Fitting a nanobody to a Brucella SET domain protein

The nanobody covers a patch of helices and strands on a SET domain-containing protein from Brucella. The surface mixes aromatic and aliphatic side chains with scattered charges, and all three binder loops, CDR1 to CDR3, reach it.

Target: MTAAPIRYLLSTPSFARNDAEVDFKLRPAPRRRGDKSQWVDGDGIKVRLVSRAANLRGLKQGAEIYVGYGYEHWPLSERIDASILIRMRNFNELAFQNSRI

Starting nanobody: QVQLVESGGGSVQAGGSLRLSCAASGRTYRFPLNAWFRQAPGKERENVAVIDWDGIILYYAESVKGRFTISRDNAKNTVYLQMNSLKPEDTAVYYCAASRLWSPDFQQPGDYDYWGQGTQVTVSS

Predicted structure:
Amino acid sequence: MTAAPIRYLLSTPSFARNDAEVDFKLRPAPRRRGDKSQWVDGDGIKVRLVSRAANLRGLKQGAEIYVGYGYEHWPLSERIDASILIRMRNFNELAFQNSRI
Amino acid sequence: QVQLVESGGGSVQAGGSLRLSCAASGRTYRFPLNAWFRQAPGKERENVAVIDWDGIILYYAESVKGRFTISRDNAKNTVYLQMNSLKPEDTAVYYCAASRLWSPDFQQPGDYDYWGQGTQVTVSS
């Protein structure tokens, strides 16, 4: 299923509002009253909180990512999984490996 | 409010080495993209190297491959450029840059939100 263009914020629920609203100056854009996990950025693109790597399974090629301070509080295994998913969706393996050295 | 401060520039003879540092001040968090650019007098600013938030190297300019190494230390919020086997052609002002947003488009200066003021590197023959 294809959704409208979206960006992601890697963070935790407890850091996400400060990351989004103070650090990245995103505006709240709740889907429903009380939703504290969606914003819109200065380009008018929706930004959704991602607090676990599994929530990136639907990541589209070219999707853009804010990395919040809350990401520092993810377990290492979750950070590794997220990094792999983002690379797999955005770079072919040969071109990526050629740029490493 | 984030400031990037370069250090480690200077003058060196051809064949020598320098290590540039780029320290971020202010709120500490992992920038999704960090880069080094350089600009020689009369030339366009060019991308030298790019590294992402997890230390994956995304790019080296062909002219520096095998001689320069980008790295980062997330605990110190600092990015490095180790420059070995320096040539007179490497003479330029070196700028560090950072982006709030990870994107597969990282080659152009406009892809970066924060910039240092630059540090001069001069390589004499």

All structures and outcomes here are computed, and none has been confirmed by experiment. Residues are numbered sequentially along each chain, without an antibody numbering scheme. Each variant changes the running best, initially the starting nanobody, and is compared with it.

1. How do Leu101Ile and Pro104Leu affect the binder? In CDR3, Leu101 rests against the target's Arg7, Glu64, Ile65 and Tyr66, and Pro104 against Gly62 and Asn90. Result: The variant probably matches the running best and is not kept. The pose shifts, Leu104 reaches the target's Glu93 and Leu94, and contacts with Arg7 and Phe91 disappear. Gains and losses may cancel.

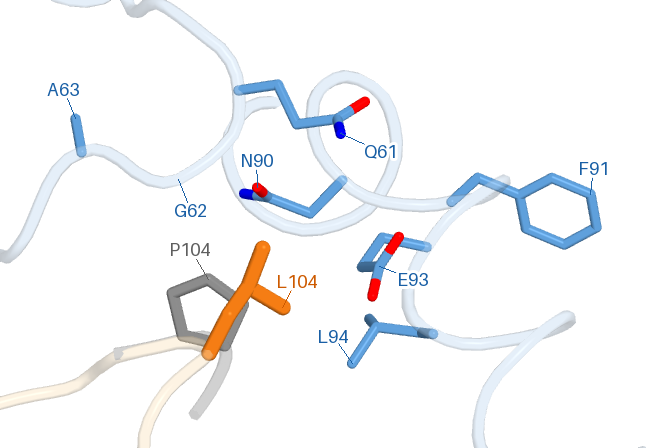
Pro104Leu near the target's Gly62, Asn90, Glu93 and Leu94, with the old side chain gray, the new one orange and target residues blue. Dashes in these pictures mark polar contacts in a single prediction; some don't hold up in repeat predictions, and the text doesn't count them.

2. Are Thr28Arg and Arg100Lys worth pursuing? Thr28 in CDR1 has no steady target contact, while Arg100 in CDR3 lies against the target's Phe24 and hydrogen-bonds to its backbone. Result: Yes, predicted binding improves, and both changes carry forward. Arg28 reaches the target's Tyr69, Lys100 only grazes the surface, and binder Asp54 gains a hydrogen bond to target Ser83. Arginine's reach may help, though neither change is tested alone.

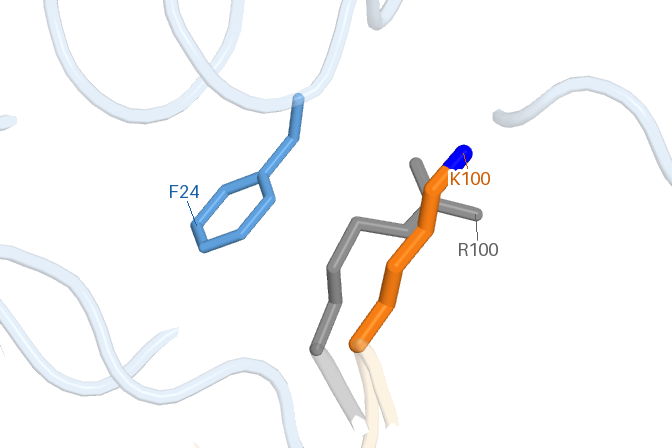
Arg100Lys beside the target's Phe24.

3. Does Leu101Thr improve, impair or maintain predicted binding? Leu101 spans the target's Arg7, Glu64, Ile65 and Tyr66. Result: It likely impairs modelled binding, so leucine stays. Thr101 meets only Ile65 and Tyr66, suggesting that a short, polar side chain covers too little of this patch.

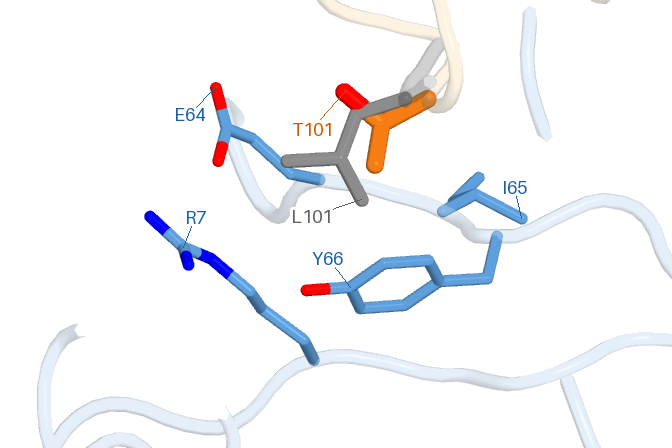
Leu101Thr among the target's Arg7, Glu64, Ile65 and Tyr66.

4. Do Ile57Met and Pro104Tyr tighten or loosen modelled binding? The backbone of Ile57 in CDR2 hydrogen-bonds to the target's Ser99, and Pro104 now touches Gly62, Asn90 and Phe91. Result: The model predicts looser binding, and both are dropped. Met57 loses that bond, while binder residues 102, 104 and 106 all lose the target's Phe91. The bulky tyrosine may unsettle CDR3, but either change could be responsible.

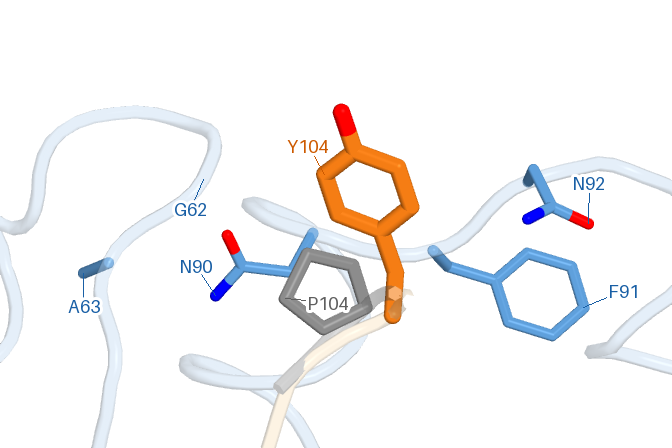
Pro104Tyr near the target's Gly62, Asn90 and Phe91.

5. How does the binder fare with Ile56Leu and Leu101Lys? Ile56 in CDR2 contacts the target's Arg87 and Phe96, and Leu101 covers Arg7 and Glu64 through Tyr66. Result: It probably equals the running best, which stays. Leu56 keeps only Arg87. Lys101 brings a like charge near the target's Arg7 and loses Ile65, but its long carbon chain may stand in for leucine.

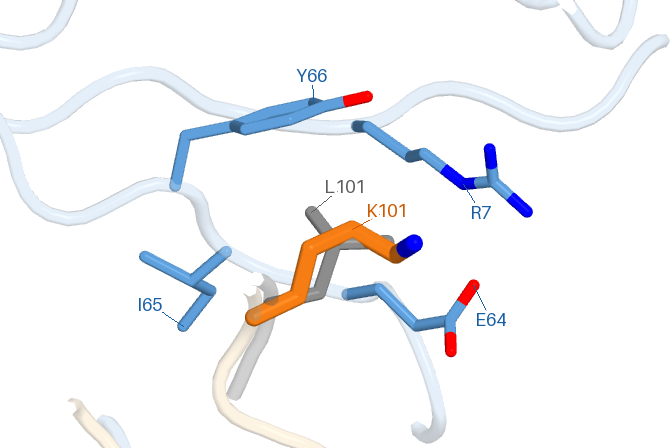
Leu101Lys beside the target's Arg7, Glu64, Ile65 and Tyr66.

6. Is a variant with Tyr29Arg and Ile57Tyr worth pursuing? Tyr29 in CDR1 hydrogen-bonds to the target's Asp23 and touches Phe24, Gly68 and Tyr69, while Ile57 has its backbone bond to Ser99. Result: No, it is predicted to bind worse and is set aside. In a shifted pose, Tyr57 spreads over the target's Ser83, Ile84, Arg87, Phe96 and Asn98, but Arg29 finds no steady partner. The added contacts apparently fail to repay the rearrangement.

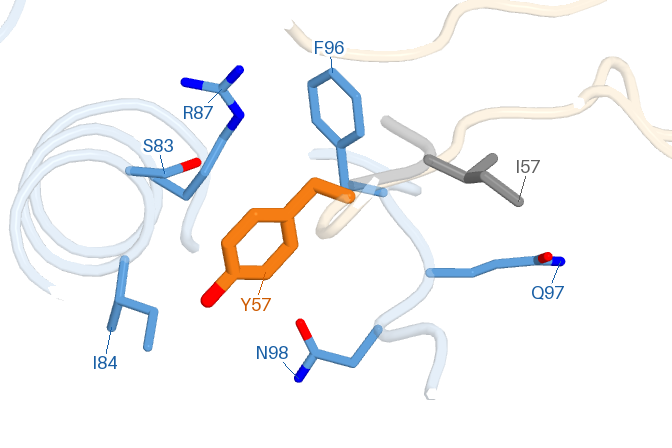
Ile57Tyr near the target's Ser83, Ile84, Arg87 and Phe96, with the old binder laid onto the new pose.

7. Is Trp53Phe expected to improve, impair or maintain binding? Trp53 in CDR2 sits against the target's Val67, Tyr71 and Ile86 and hydrogen-bonds to Tyr71. Result: It is predicted to improve binding greatly and joins the running best. Phe53 gives up the hydrogen bond and Ile86 but reaches the target's Leu10, while binder Asp54 settles against Tyr71 and Ser83. The smaller, wholly nonpolar ring seems to fit this hydrophobic patch better.

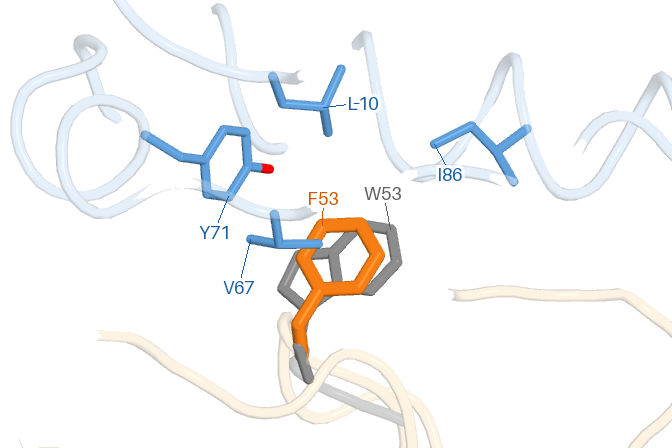
Trp53Phe among the target's Leu10, Val67, Tyr71 and Ile86.

8. Does Ser103Thr make computed binding tighter or looser? Ser103 in CDR3 only brushes the target's Glu64. Result: Neither; predicted binding is about the same, and serine remains. Thr103 meets Glu64 more fully, but an extra methyl group beside an acidic residue probably offers little.

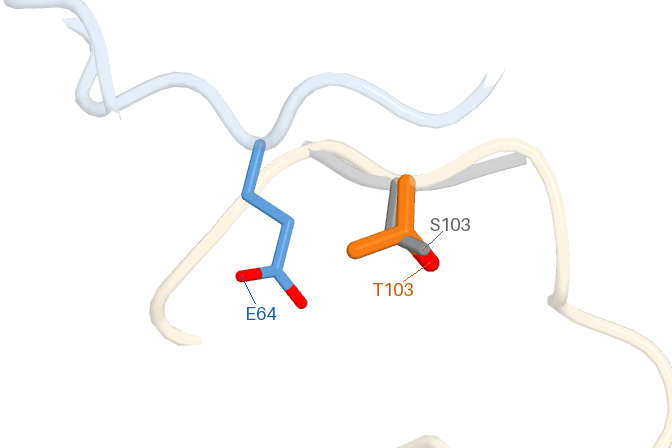
Ser103Thr beside the target's Glu64.

9. What do Trp102Leu and Phe106Tyr do to the binder? In CDR3, Trp102 makes a backbone-to-backbone hydrogen bond with the target's Ile65 and nestles against Ile65, Ile86, Asn90 and Phe91. Phe106 also touches Phe91. Result: The variant probably falls far below the running best and is discarded. Leu102 keeps the backbone bond but loses Asn90, while Tyr106 retains Phe91. Leucine may underfill the space, though this pair cannot separate the two effects.

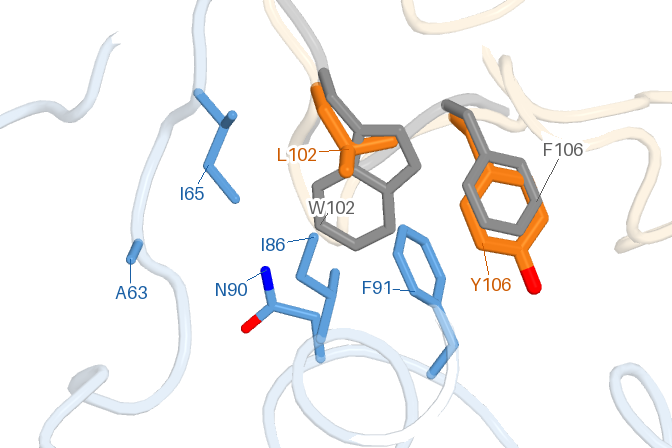
Trp102Leu and Phe106Tyr near the target's Ile65, Ile86, Asn90 and Phe91.

10. Are Arg28Ile and Phe53Ser worth taking further? Arg28 now forms a salt bridge with the target's Asp23 and touches Tyr69, while Phe53 meets Leu10, Val67 and Tyr71. Result: No, predicted binding is far worse, and neither is kept. The pose shifts, Ile28 has no lasting contact, and Ser53 just skims Val67. Losing a charge pair and a hydrophobic ring together plausibly explains the drop.

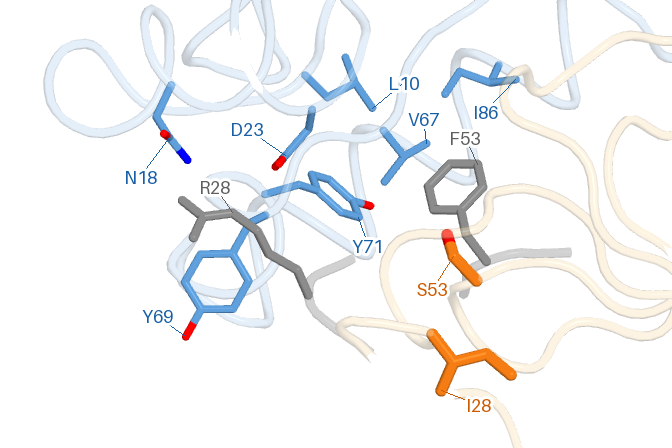
Phe53Ser and Arg28Ile with the target's Leu10, Asp23, Val67, Tyr69 and Tyr71.

11. Do Pro32Phe and Asp54Tyr improve, impair or maintain predicted binding? Pro32 in CDR1 touches the target's Val67, and Asp54 hydrogen-bonds to Tyr71 and lies against Ser83. Result: They are expected to impair it severely and are dropped. The model cannot place this binder with confidence, so its contacts offer no explanation. Two large rings may simply crowd the space around binder Phe53.

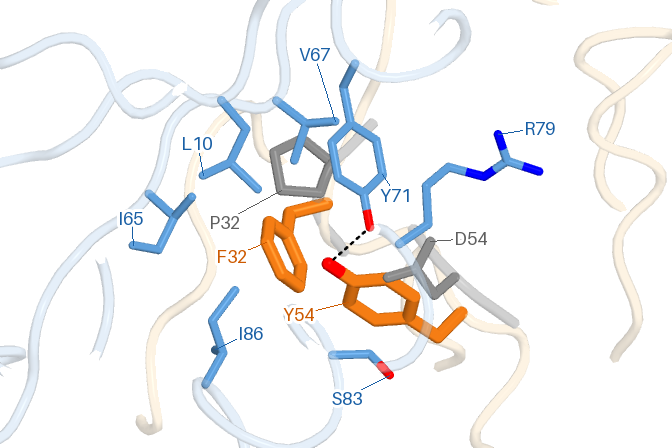
Asp54Tyr and Pro32Phe with the target's Val67, Tyr71 and Ser83.

12. Is a variant with Pro104Ala and Phe106Ile expected to bind the target more tightly or more loosely? Pro104 contacts the target's Gly62, Asn90 and Phe91, and Phe106 leans on Phe91. Result: More loosely, by prediction, so the running best stands. Both new residues still reach Phe91, but Ala104 loses Gly62. A more flexible loop or the missing aromatic ring could account for the decline.

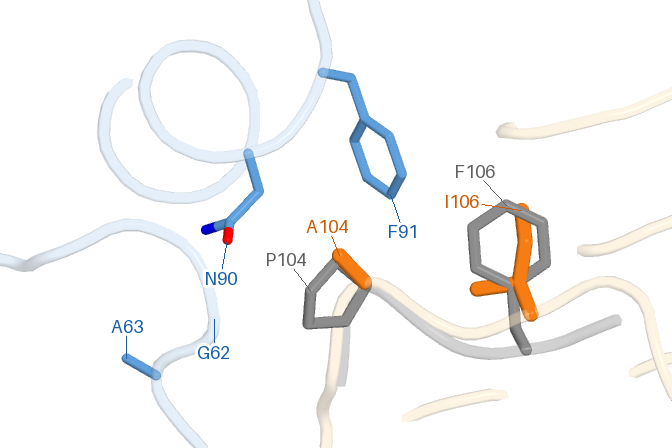
Pro104Ala and Phe106Ile near the target's Gly62, Asn90 and Phe91.

13. How does Leu58Asp affect the binder? Leu58 in CDR2 makes only glancing contact with the target's Phe91. Result: It probably underperforms the running best by a wide margin, and leucine stays. Asp58 has no steady target contact. So small a loss hardly explains the outcome, but a charge may be costly beside the hydrophobic cluster around Phe91.

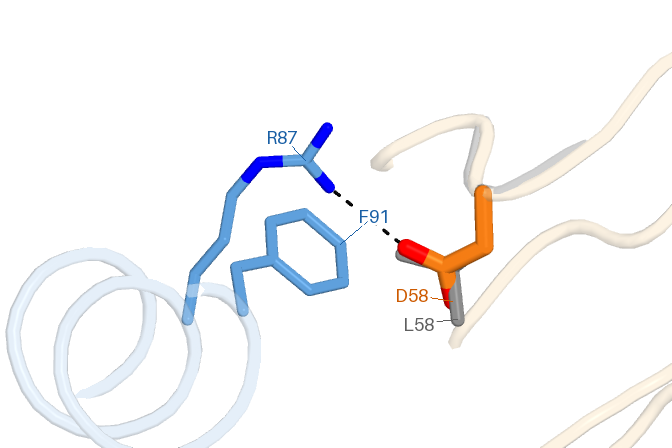
Leu58Asp near the target's Arg87 and Phe91.

14. Is Tyr29Arg with Leu101Tyr worth pursuing? Tyr29 lies against the target's Phe24 and Tyr69, and Leu101 against Arg7 and Glu64 through Tyr66. Result: No, it is expected to bind worse and is not kept. Arg29 loses Tyr69 but hydrogen-bonds to the target's Asp23 backbone, while Tyr101 keeps leucine's partners and hydrogen-bonds to Arg7. The contacts do not explain the decline. Both variants with Arg29 fare worse, which casts suspicion on it without isolating it.

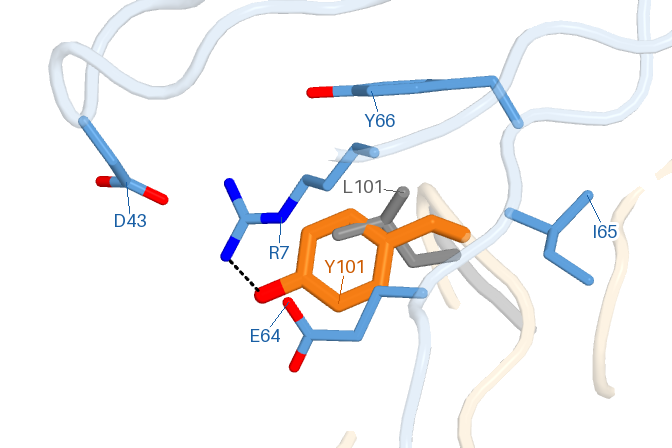
Leu101Tyr among the target's Arg7, Glu64, Ile65 and Tyr66.

15. Will Trp102Leu and Ser103Thr improve, impair or maintain modelled binding? Trp102 contacts the target's Ile65, Ile86, Asn90 and Phe91, and Ser103 grazes Glu64. Result: They are predicted to impair it greatly, and both are dropped. Thr103 meets Glu64, while Leu102 keeps its backbone bond to Ile65 but loses Asn90 and Phe91. Since Ser103Thr alone makes little difference, the missing tryptophan ring is the probable cause.

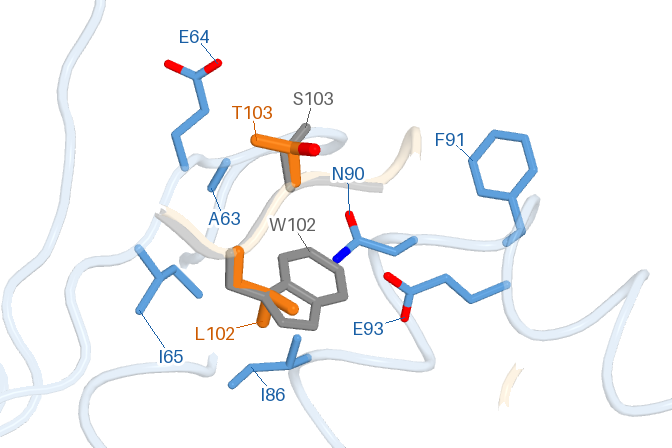
Trp102Leu and Ser103Thr near the target's Glu64, Ile65, Ile86, Asn90 and Phe91.

16. Do Tyr29Gly and Ile56Thr give tighter or looser computed binding? Tyr29 touches the target's Phe24 and Tyr69, and Ile56 touches Arg87. Result: Predicted binding is tighter, and both carry forward. The new residues make only faint contacts, but binder Arg27 now meets the target's Phe24 and hydrogen-bonds to the Val67 backbone. Binder Arg28 gains a salt bridge with target Asp19. Glycine may let CDR1 settle closer, though Thr56 could share the credit.

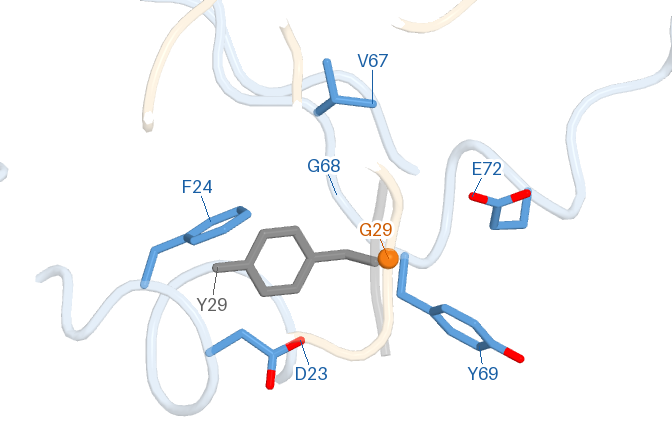
Tyr29Gly near the target's Phe24, Val67, Tyr69 and Glu72.

The best design overall carries Thr28Arg, Tyr29Gly, Trp53Phe, Ile56Thr and Arg100Lys. It has a confidently modelled interface and is predicted to bind far better than the starting nanobody.

Final nanobody: QVQLVESGGGSVQAGGSLRLSCAASGRRGRFPLNAWFRQAPGKERENVAVIDFDGTILYYAESVKGRFTISRDNAKNTVYLQMNSLKPEDTAVYYCAASKLWSPDFQQPGDYDYWGQGTQVTVSS

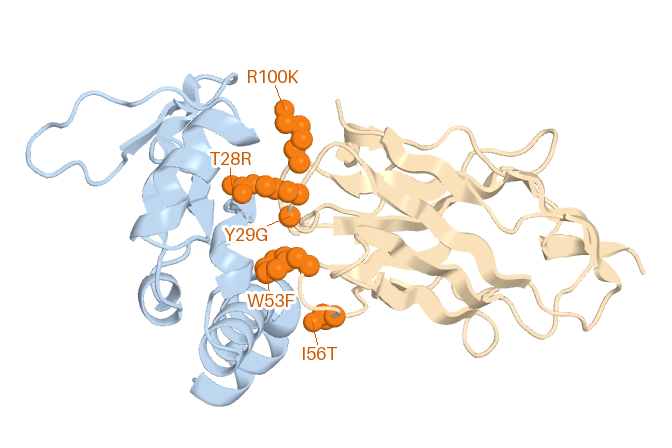
The final complex, with the target pale blue, the binder pale orange and side chains that differ from the start as orange spheres.

For this target, the predictions favor two hydrophobic anchors. One is phenylalanine at binder position 53, against the target's Leu10, Val67 and Tyr71, flanked by the binder's compact Pro32 and hydrogen-bonding Asp54. The other is tryptophan at 102, between the target's Ile65, Ile86, Asn90 and Phe91, with binder Leu58, Pro104 and Phe106 also gathered around Phe91. Position 101 suits leucine, and appears to tolerate isoleucine or lysine.

In CDR1, the favored design sets Arg28 against the target's Asp19 and Asp23, Arg30 against Glu72 and Arg27 against Phe24, with glycine at 29. The predictions argue against leucine at 102, aspartate at 58 and threonine at 101. Evidence from paired changes also discourages serine at 53, arginine at 29 and large rings at both 32 and 54.